# Mutating a minibinder against a Paenibacillus ABC transporter

The target was an ABC transporter from Paenibacillus, possibly a single domain of it.

Target sequence: MMNDPVLEVSGLTKLFRSGRGIQEMNLTVGEGEIYGLFGPNGAGKTTLLKLVTGLIPAAGGQVRWFGHSLEDEYEEAMKRVGCVLEAGSTYGYLTAREQLEQVRRHYPGLAAARMDEVLELTGLRPYAGEKTRGFSLGMKQRLALAAALLPRPAFVLLDEPTNGLDIEGILEIRRVIRQLAAEEGVTFLISSHLIGEMEQVCSRAGVLLGGRLVLEGTVPDLLREYGSLEAMYLAAAGRPLREGA

Starting 70-residue binder: MEEIVLTVKNEDLVSIFDLARKTARDIEKDLDLELFSVAEEIGEDGIYSFILDFSRPNGEEVRVRLNITD

Structure prediction before any mutation:
Amino acid sequence: MMNDPVLEVSGLTKLFRSGRGIQEMNLTVGEGEIYGLFGPNGAGKTTLLKLVTGLIPAAGGQVRWFGHSLEDEYEEAMKRVGCVLEAGSTYGYLTAREQLEQVRRHYPGLAAARMDEVLELTGLRPYAGEKTRGFSLGMKQRLALAAALLPRPAFVLLDEPTNGLDIEGILEIRRVIRQLAAEEGVTFLISSHLIGEMEQVCSRAGVLLGGRLVLEGTVPDLLREYGSLEAMYLAAAGRPLREGA
Amino acid sequence: MEEIVLTVKNEDLVSIFDLARKTARDIEKDLDLELFSVAEEIGEDGIYSFILDFSRPNGEEVRVRLNITD
């Protein structure tokens, strides 16, 4: 049974001059879900995330956030949405706290104490006074997430959150995602080409190939049907499982 | 790659995403460019920026660094 929808994408289309893009995308994410959008690089995952935030203009279709039209009511649609769309942005000489302050000052009335809260939520509190030049990629990713959490979003978009991370970074970002969903009630849409890394955190999954959503379902159902999300992906892509594996 | 720097003061404290979105639309229309990438950045000087990558009709890329000040 699907939870009440908080993101509704209908017929969303964007074809770039290169011929790549998103075609007739239909996607619904319900409150409290952790939706994993999987596919190879170039399949349109990042494009979809930029379309649903309005950062890149759609050629057609509609996006609704919390019932509000992205096109007609942008501020109202997006006010409860946080995004981490490009991993690894670096802010060398600022401390983690100073970096959060540069973001916070654009949110009227957002208390300074919130910065300590998001640092705690992302496991960065002990590093708040340290310059980000020395942060691992995983710490920089969690700091970007902390910044997105400042205005207390109900929904967070993550583009390739584990890409390039070592094992400890992957484990920590997954812990943070689970904790935010369980303890803060955050809904997620997460893009990844690393299906196995995200299987353990997602409640629903979909496969994006050639700009189209070709398969989706709840993770329990998909695991029962295919054995793993990797096997689901291979089936959706028309690729046989390795013989004798 | 061609890089253009724009600085915009967010005097009314409006959504920085909406400011970036509208600016990108103006650039696409006025310069016949197609936006294909957006990233957020806080530079070493502490300025909040969007990195906007556009393509020309011939495929050449143009980067606009949109600095947002308060």
């Amino acid at each position: 049974m699907m939870n009440d929808p908080v993101l509704e994408v209908s017929g969303l289309t964007k074809l770039f001059r290169s011929g790549r893009g998103i075609q007739e995308m239909n996607l619904t994410v319900g409150e409290g879900e952790i939706y994993g959008l999987f596919g190879p690089n170039g399949a349109g995952k990042t494009t979809l995330l930029k379309l649903v935030t309005g950062l890149i203009p759609a050629a057609g279709g509609q996006v609704r956030w919390f019932g509000h039209s992205l096109e007609d009511e942008y501020e109202e649609a997006m006010k409860r949405v946080g995004c981490v769309l490009e991993a690894g942005s670096t802010y060398g000489y600022l401390t983690a706290r100073e970096q959060l302050e540069q973001v916070r000052r654009h949110y009227p009335g957002l208390a300074a104490a919130r910065m300590d809260e998001v640092l705690e939520l992302t496991g960065l509190r002990p590093y708040a006074g340290e310059k980000t030049r020395g942060f691992s990629l995983g710490m920089k990713q969690r700091l970007a997430l902390a910044a997105a959490l400042l205005p207390r979003p109900a929904f967070v978009l993550l583009d390739e959150p584990t890409n390039g991370l070592d094992i400890e970074g992957i484990l920590e970002i997954r812990r943070v995602i689970r904790q935010l969903a369980a303890e803060e009630g955050v809904t997620f849409l997460i893009s990844s080409h690393l299906i196995g890394e995200m299987e353990q955190v997602c409640s629903r999954a979909g496969v994006l190939l050639g700009g189209r959503l070709v398969l989706e379902g709840t993770v329990p159902d998909l695991l029962r049907e295919y054995g793993s999300l990797e096997a689901m992906y291979l089936a959706a892509a028309g690729r046989p499982l390795r013989e004798g594996a | 790659m061609e890089e253009i720097v724009l600085t915009v003061k967010n005097e009314d404290l409006v959504s920085i995403f909406d400011l970036a979105r509208k600016t990108a639309r103006d650039i696409e229309k006025d310069l016949d460019l197609e936006l294909f990438s957006v990233a957020e950045e806080i530079g070493e000087d502490g300025i909040y920026s969007f990195i906007l990558d556009f393509s020309r009709p011939n495929g050449e890329e143009v980067r606009v660094r949109l600095n947002i000040t308060d």

The target's site included a largely nonpolar loop (G54 to P57), helical residues K50, Y74 and H106, and patches around R17 and Y91. The binder engaged it mainly through helix 1 and strand 2.

All structures and outcomes here came from prediction, not measurement. Each candidate was made from, and compared with, the best design so far, called the reference. Residues below are the binder's unless marked as the target's.

## 1. I42T, E44L

In prediction, I42T with E44L seemed to hurt binding. On strand 2, I42 had rested against target Y91, Q99 and Q102, but the smaller threonine reached only Q99. Residue 44 moved from target Y93 to Y91. Lost nonpolar bulk at 42 may have mattered, though neither mutation was isolated.

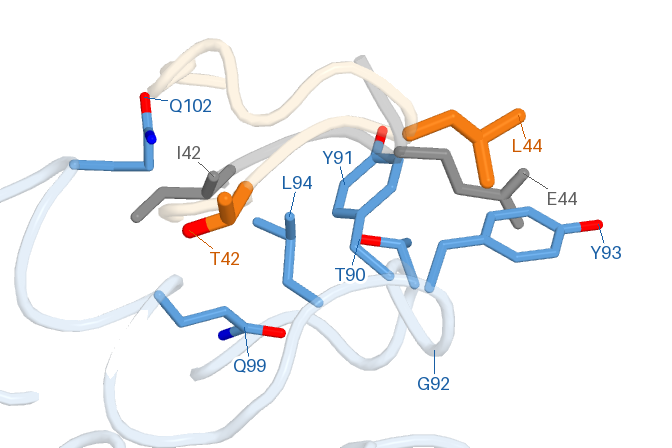
I42T and E44L, with old side chains gray, new ones orange, and target residues including Y91, Y93, Q99 and Q102 blue. Each close-up shows one of several predicted models, with close polar atoms joined by dashes; the description keeps to bonds found in a majority of the models.

## 2. I16V, R21G, R25A

When it came to I16V, R21G and R25A, predicted binding got far worse. These helix 1 positions had touched target H106, Y74 and the G54 to P57 loop. Shortening all three probably stripped away too much contact, but no reliable complex emerged to show it.

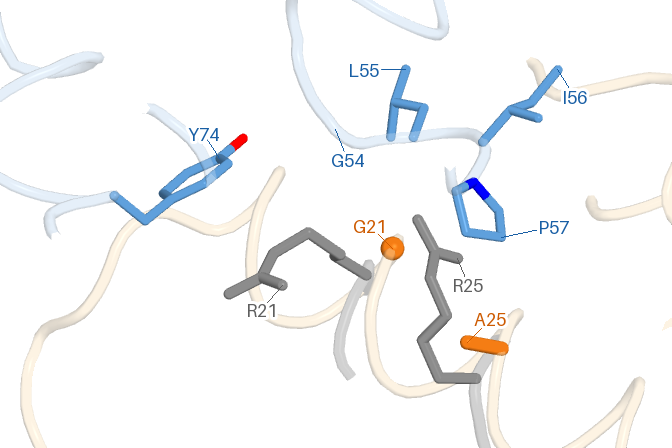
R25A and R21G beside target G54 to P57 and Y74.

## 3. I16Q, E40R, D45E

What the I16Q, E40R, D45E variant did to modelled binding was reduce it. Q16 hydrogen-bonded to target H106 where isoleucine had packed, and residue 40 on strand 2 lost its backbone hydrogen bond to target S89. Either could have contributed. Loop residue 45 made no lasting contact in either form.

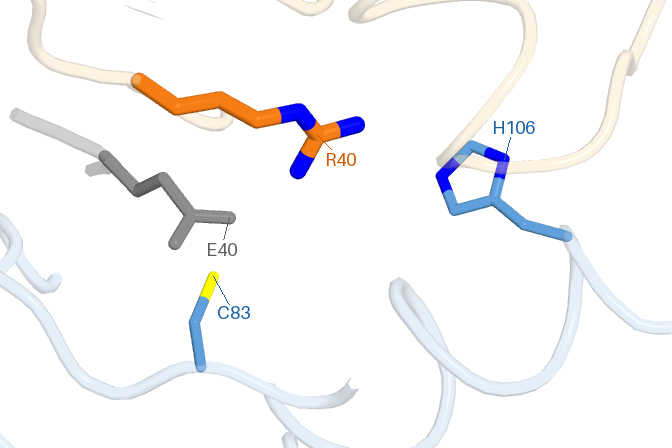
E40R with target C83 and H106.

## 4. R25F, S37P

Against the reference, R25F with S37P was predicted to leave a far poorer binder, with no dependable placement. Phenylalanine cannot supply arginine's hydrogen bonds to the backbone of target G54 and L55. S37 had only grazed target K50 and E86, but proline may have distorted strand 2.

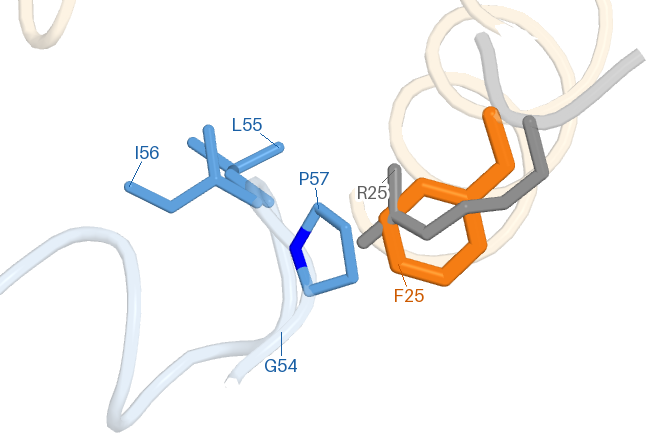
R25F beside target G54 to P57.

## 5. I16L, S37D, G46K

With I16L, S37D and G46K in place, the binder appeared in prediction to outbind the reference. D37 turned a glancing contact into a salt bridge with target K50. In a loop, K46 lay against target L94, which glycine had hardly reached, and L16 still met target H106. The charge pair plausibly helped, though it was not isolated. This candidate became the reference.

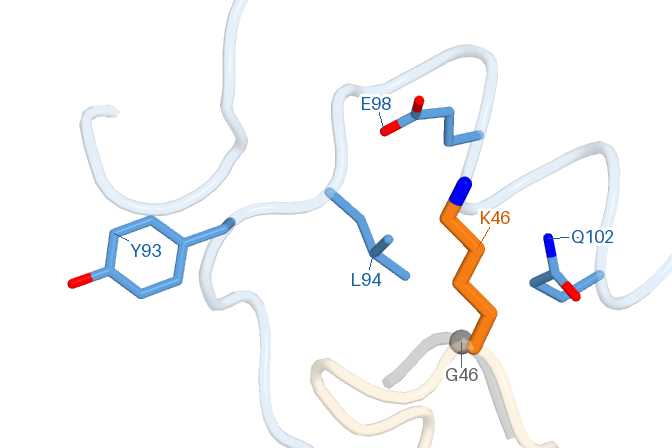
G46K with target Y93, L94, E98 and Q102.

## 6. F17Y, R25W, D37L

A quick computed pass on F17Y, R25W and D37L suggested they hurt binding badly. F17, on helix 1, had sat among target T53, L55, C83 and L85. No trustworthy complex formed, so the cause stayed uncertain, but leucine could not pair with the charge of target K50, and tryptophan may have fitted poorly beside target G54.

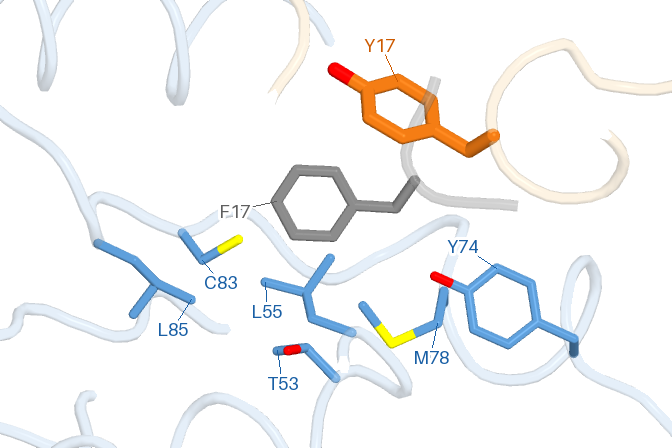
F17Y among target T53, L55, C83 and L85.

## 7. D18W, G43S, R56D

As for D18W, G43S and R56D, predicted binding got much worse. W18 on helix 1 leaned on target Y74 as aspartate had, while S43 and D56 only brushed the target. Elsewhere, F36 left target F16 and V38 lost its backbone hydrogen bond to target K50, suggesting that strand 2 had been unsettled.

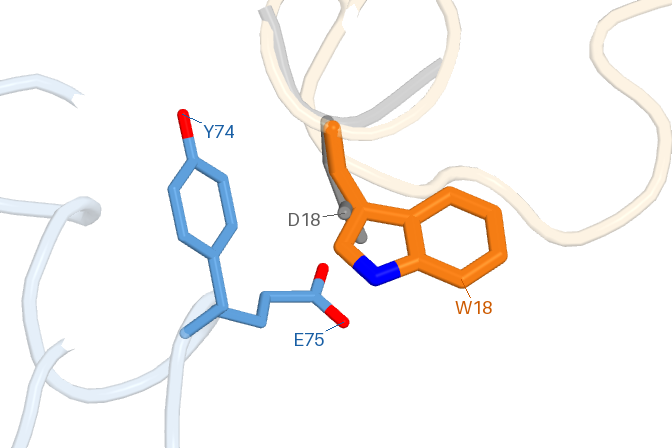
D18W beside target Y74 and E75.

## 8. F17L, R25F

What F17L with R25F did to computed binding was cut it sharply. L17 touched target L55 and Y74 but no longer reached T53, C83 or L85. F25 met target I56 and P57 without the hydrogen bond to target G54. Nonpolar contact alone apparently did not replace the ring at 17 and the donor at 25.

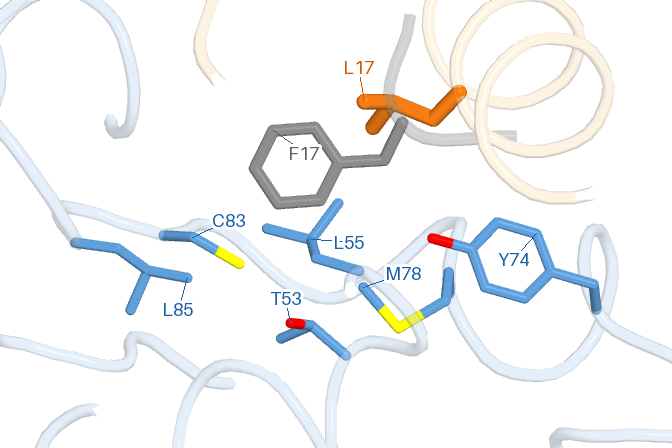
F17L among target L55, Y74, C83 and L85.

## 9. F17Y, I47T

Against the reference, F17Y with I47T was predicted to make a better binder. Y17 kept phenylalanine's partners and added target Y74, while residue 47 on strand 3 stayed out of contact. Tyrosine was therefore the likelier contributor, which pointed to the other mutations as candidate 6's problem. Both F17Y and I47T were carried forward.

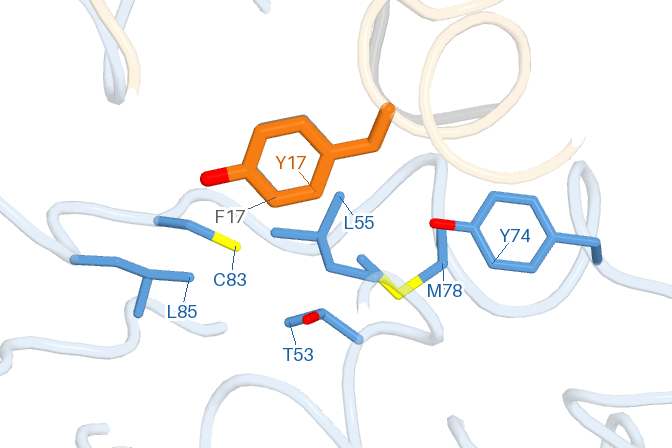
F17Y with target T53, L55, Y74, C83 and L85.

## 10. T23V, E44L

With T23V and E44L in place, the modelled binder underperformed the reference. Residue 23 on helix 1 made no steady contact, and residue 44 exchanged target Y91 for Q102. I42 gained a backbone hydrogen bond to target Y91, but Y17 lost target T53 and C83, and R25 its bond to target G54. The losses may have outweighed the gains.

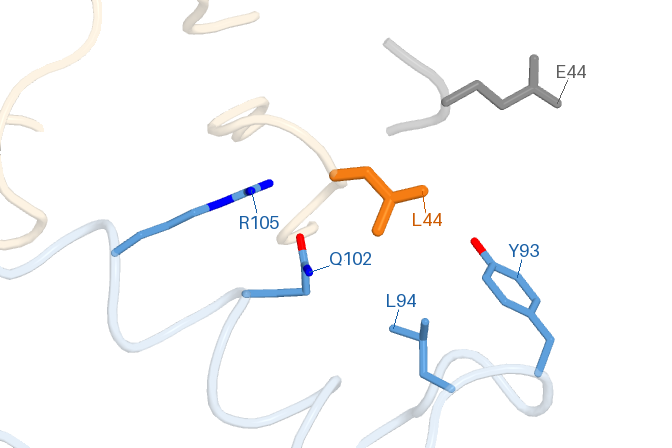
E44L near target Y93, L94, Q102 and R105, with the old binder overlaid on the new pose.

## 11. Y17F, E34D, E40Q

In prediction, Y17F, E34D and E40Q seemed to hurt binding severely. Residue 17 lost target Y74. On strand 2, the shorter D34 formed its salt bridge with target R17 instead of K14, and residue 40 remained marginal. The reversal at 17 agreed with candidate 9, but its share of the drop was unknown.

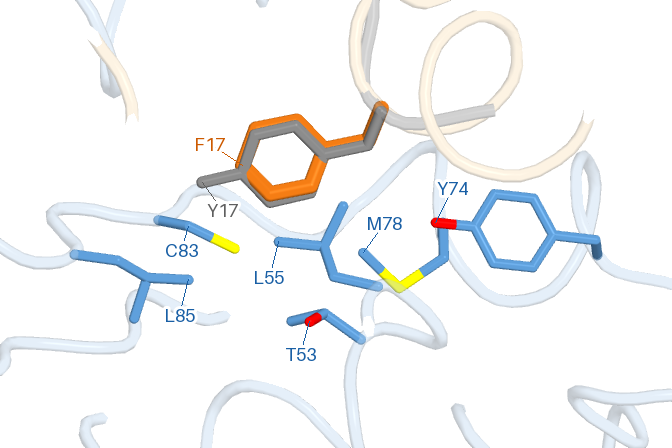
Y17F among target T53, L55, Y74 and C83.

## 12. V38Q, G43Y

When it came to V38Q and G43Y on strand 2, computed binding got far worse. Q38 still touched target L55 but lost the backbone hydrogen bond to target K50. Residue 43, previously uninvolved, gained one to target Y93. Valine's preference for strands may have been holding this segment in position.

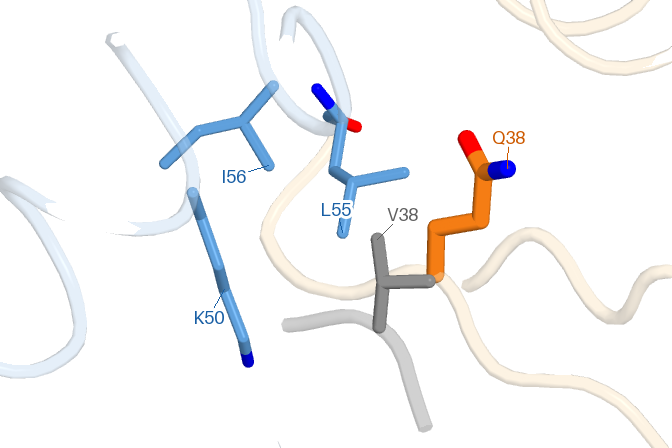
V38Q beside target K50, L55 and I56.

## 13. D18R, I68Q

What D18R with I68Q did to predicted binding was reduce it greatly. R18 replaced a like-charge approach to target E75 with a salt bridge, and Q68 on strand 4 engaged target H106 more fully. These local gains did not explain the result, though Y17's separation from target T53 and L55 might have.

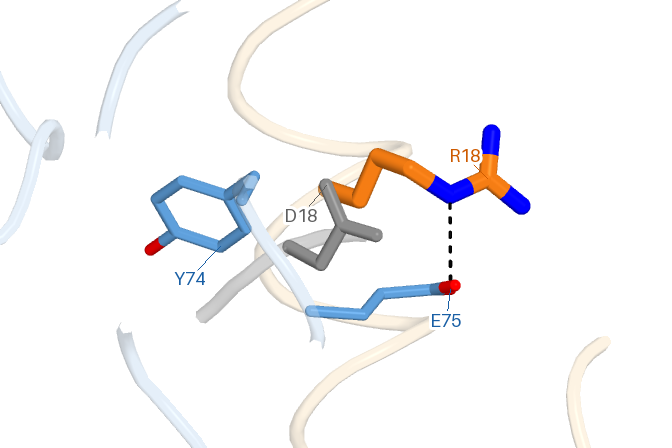
D18R beside target Y74 and E75.

## 14. L13S, L35Y

Against the reference, L13S with L35Y was predicted to leave a much poorer binder. S13 on helix 1 retained target P108. On strand 2, Y35 spread from target I56 to L55 and P57, hydrogen-bonding to the L55 backbone. However, R25 lost its hold on that loop, perhaps crowded out by the ring, and E34 lost target K14.

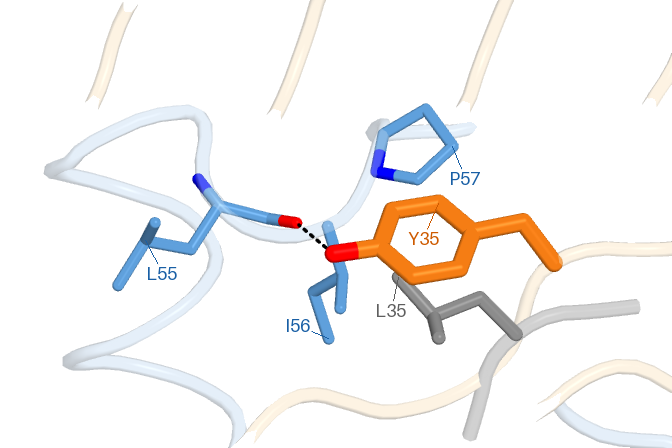
L35Y against target L55, I56 and P57.

## 15. R25K, F36Y

With R25K and F36Y in place, the binder was expected to underperform the reference. Y36 on strand 2 preserved the contact with target F16. K25 gave up target G54 and P57 and merely skimmed target E71, suggesting that positive charge alone could not replace arginine's broad hydrogen-bonding tip.

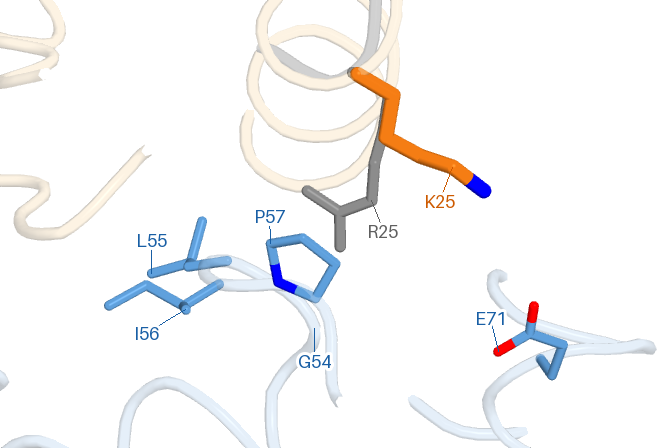
R25K with target G54 to P57 and E71.

## 16. N10D, E44L

A quick computed pass on N10D with E44L suggested they helped binding. Loop residue 10 stayed peripheral, while L44 kept target Y91 and added Q102. L13 gained a backbone hydrogen bond to target H106 and V14 reached target Y74, although Y17 lost target T53 and C83. Since E44L had also appeared in poorer candidates, any benefit seemed to depend on context. Both mutations were kept.

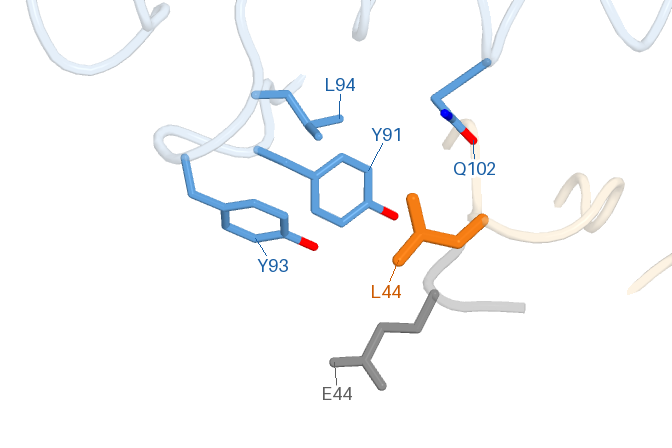
E44L near target Y91, Y93, L94 and Q102, with the old binder overlaid on the new pose.

## The resulting design

Candidate 16 was the best overall and was predicted to bind far better than the start. It carried N10D, I16L, F17Y, S37D, E44L, G46K and I47T.

Final sequence: MEEIVLTVKDEDLVSLYDLARKTARDIEKDLDLELFDVAEEIGLDKTYSFILDFSRPNGEEVRVRLNITD

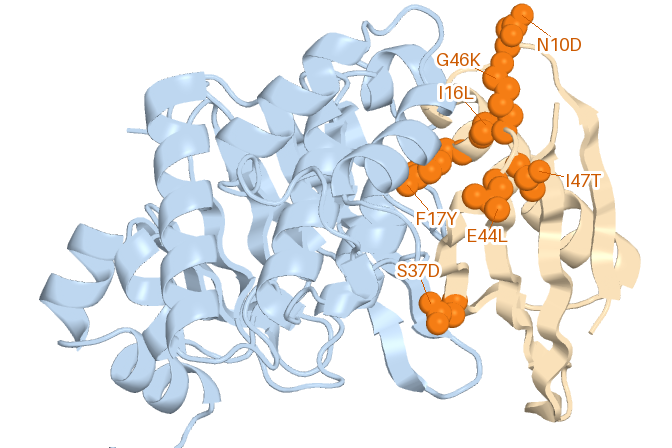
The final complex, with the target pale blue, the binder pale orange and changed side chains as orange spheres.

## What the predictions favored

Because mutations always came in groups, these preferences were inferred. On helix 1, the predictions favored tyrosine at 17 against target L55 and Y74, and arginines at 21 and 25 beside the target's G54 to P57 loop.

On strand 2, they favored acids facing lysines: E34 with target K14, and D37 with target K50. Aliphatic side chains suited the other main contacts, with L35 on target I56, V38 on target L55, and I42 and L44 near target Y91 and Q102. V38 and I42 also supplied backbone hydrogen bonds.

The predictions disfavored designs that replaced R25, removed the ring at 17, enlarged 18 or 35, put proline or leucine at 37, or made 38 or 42 polar. A new salt bridge or hydrogen bond was often not enough when established contacts slipped elsewhere.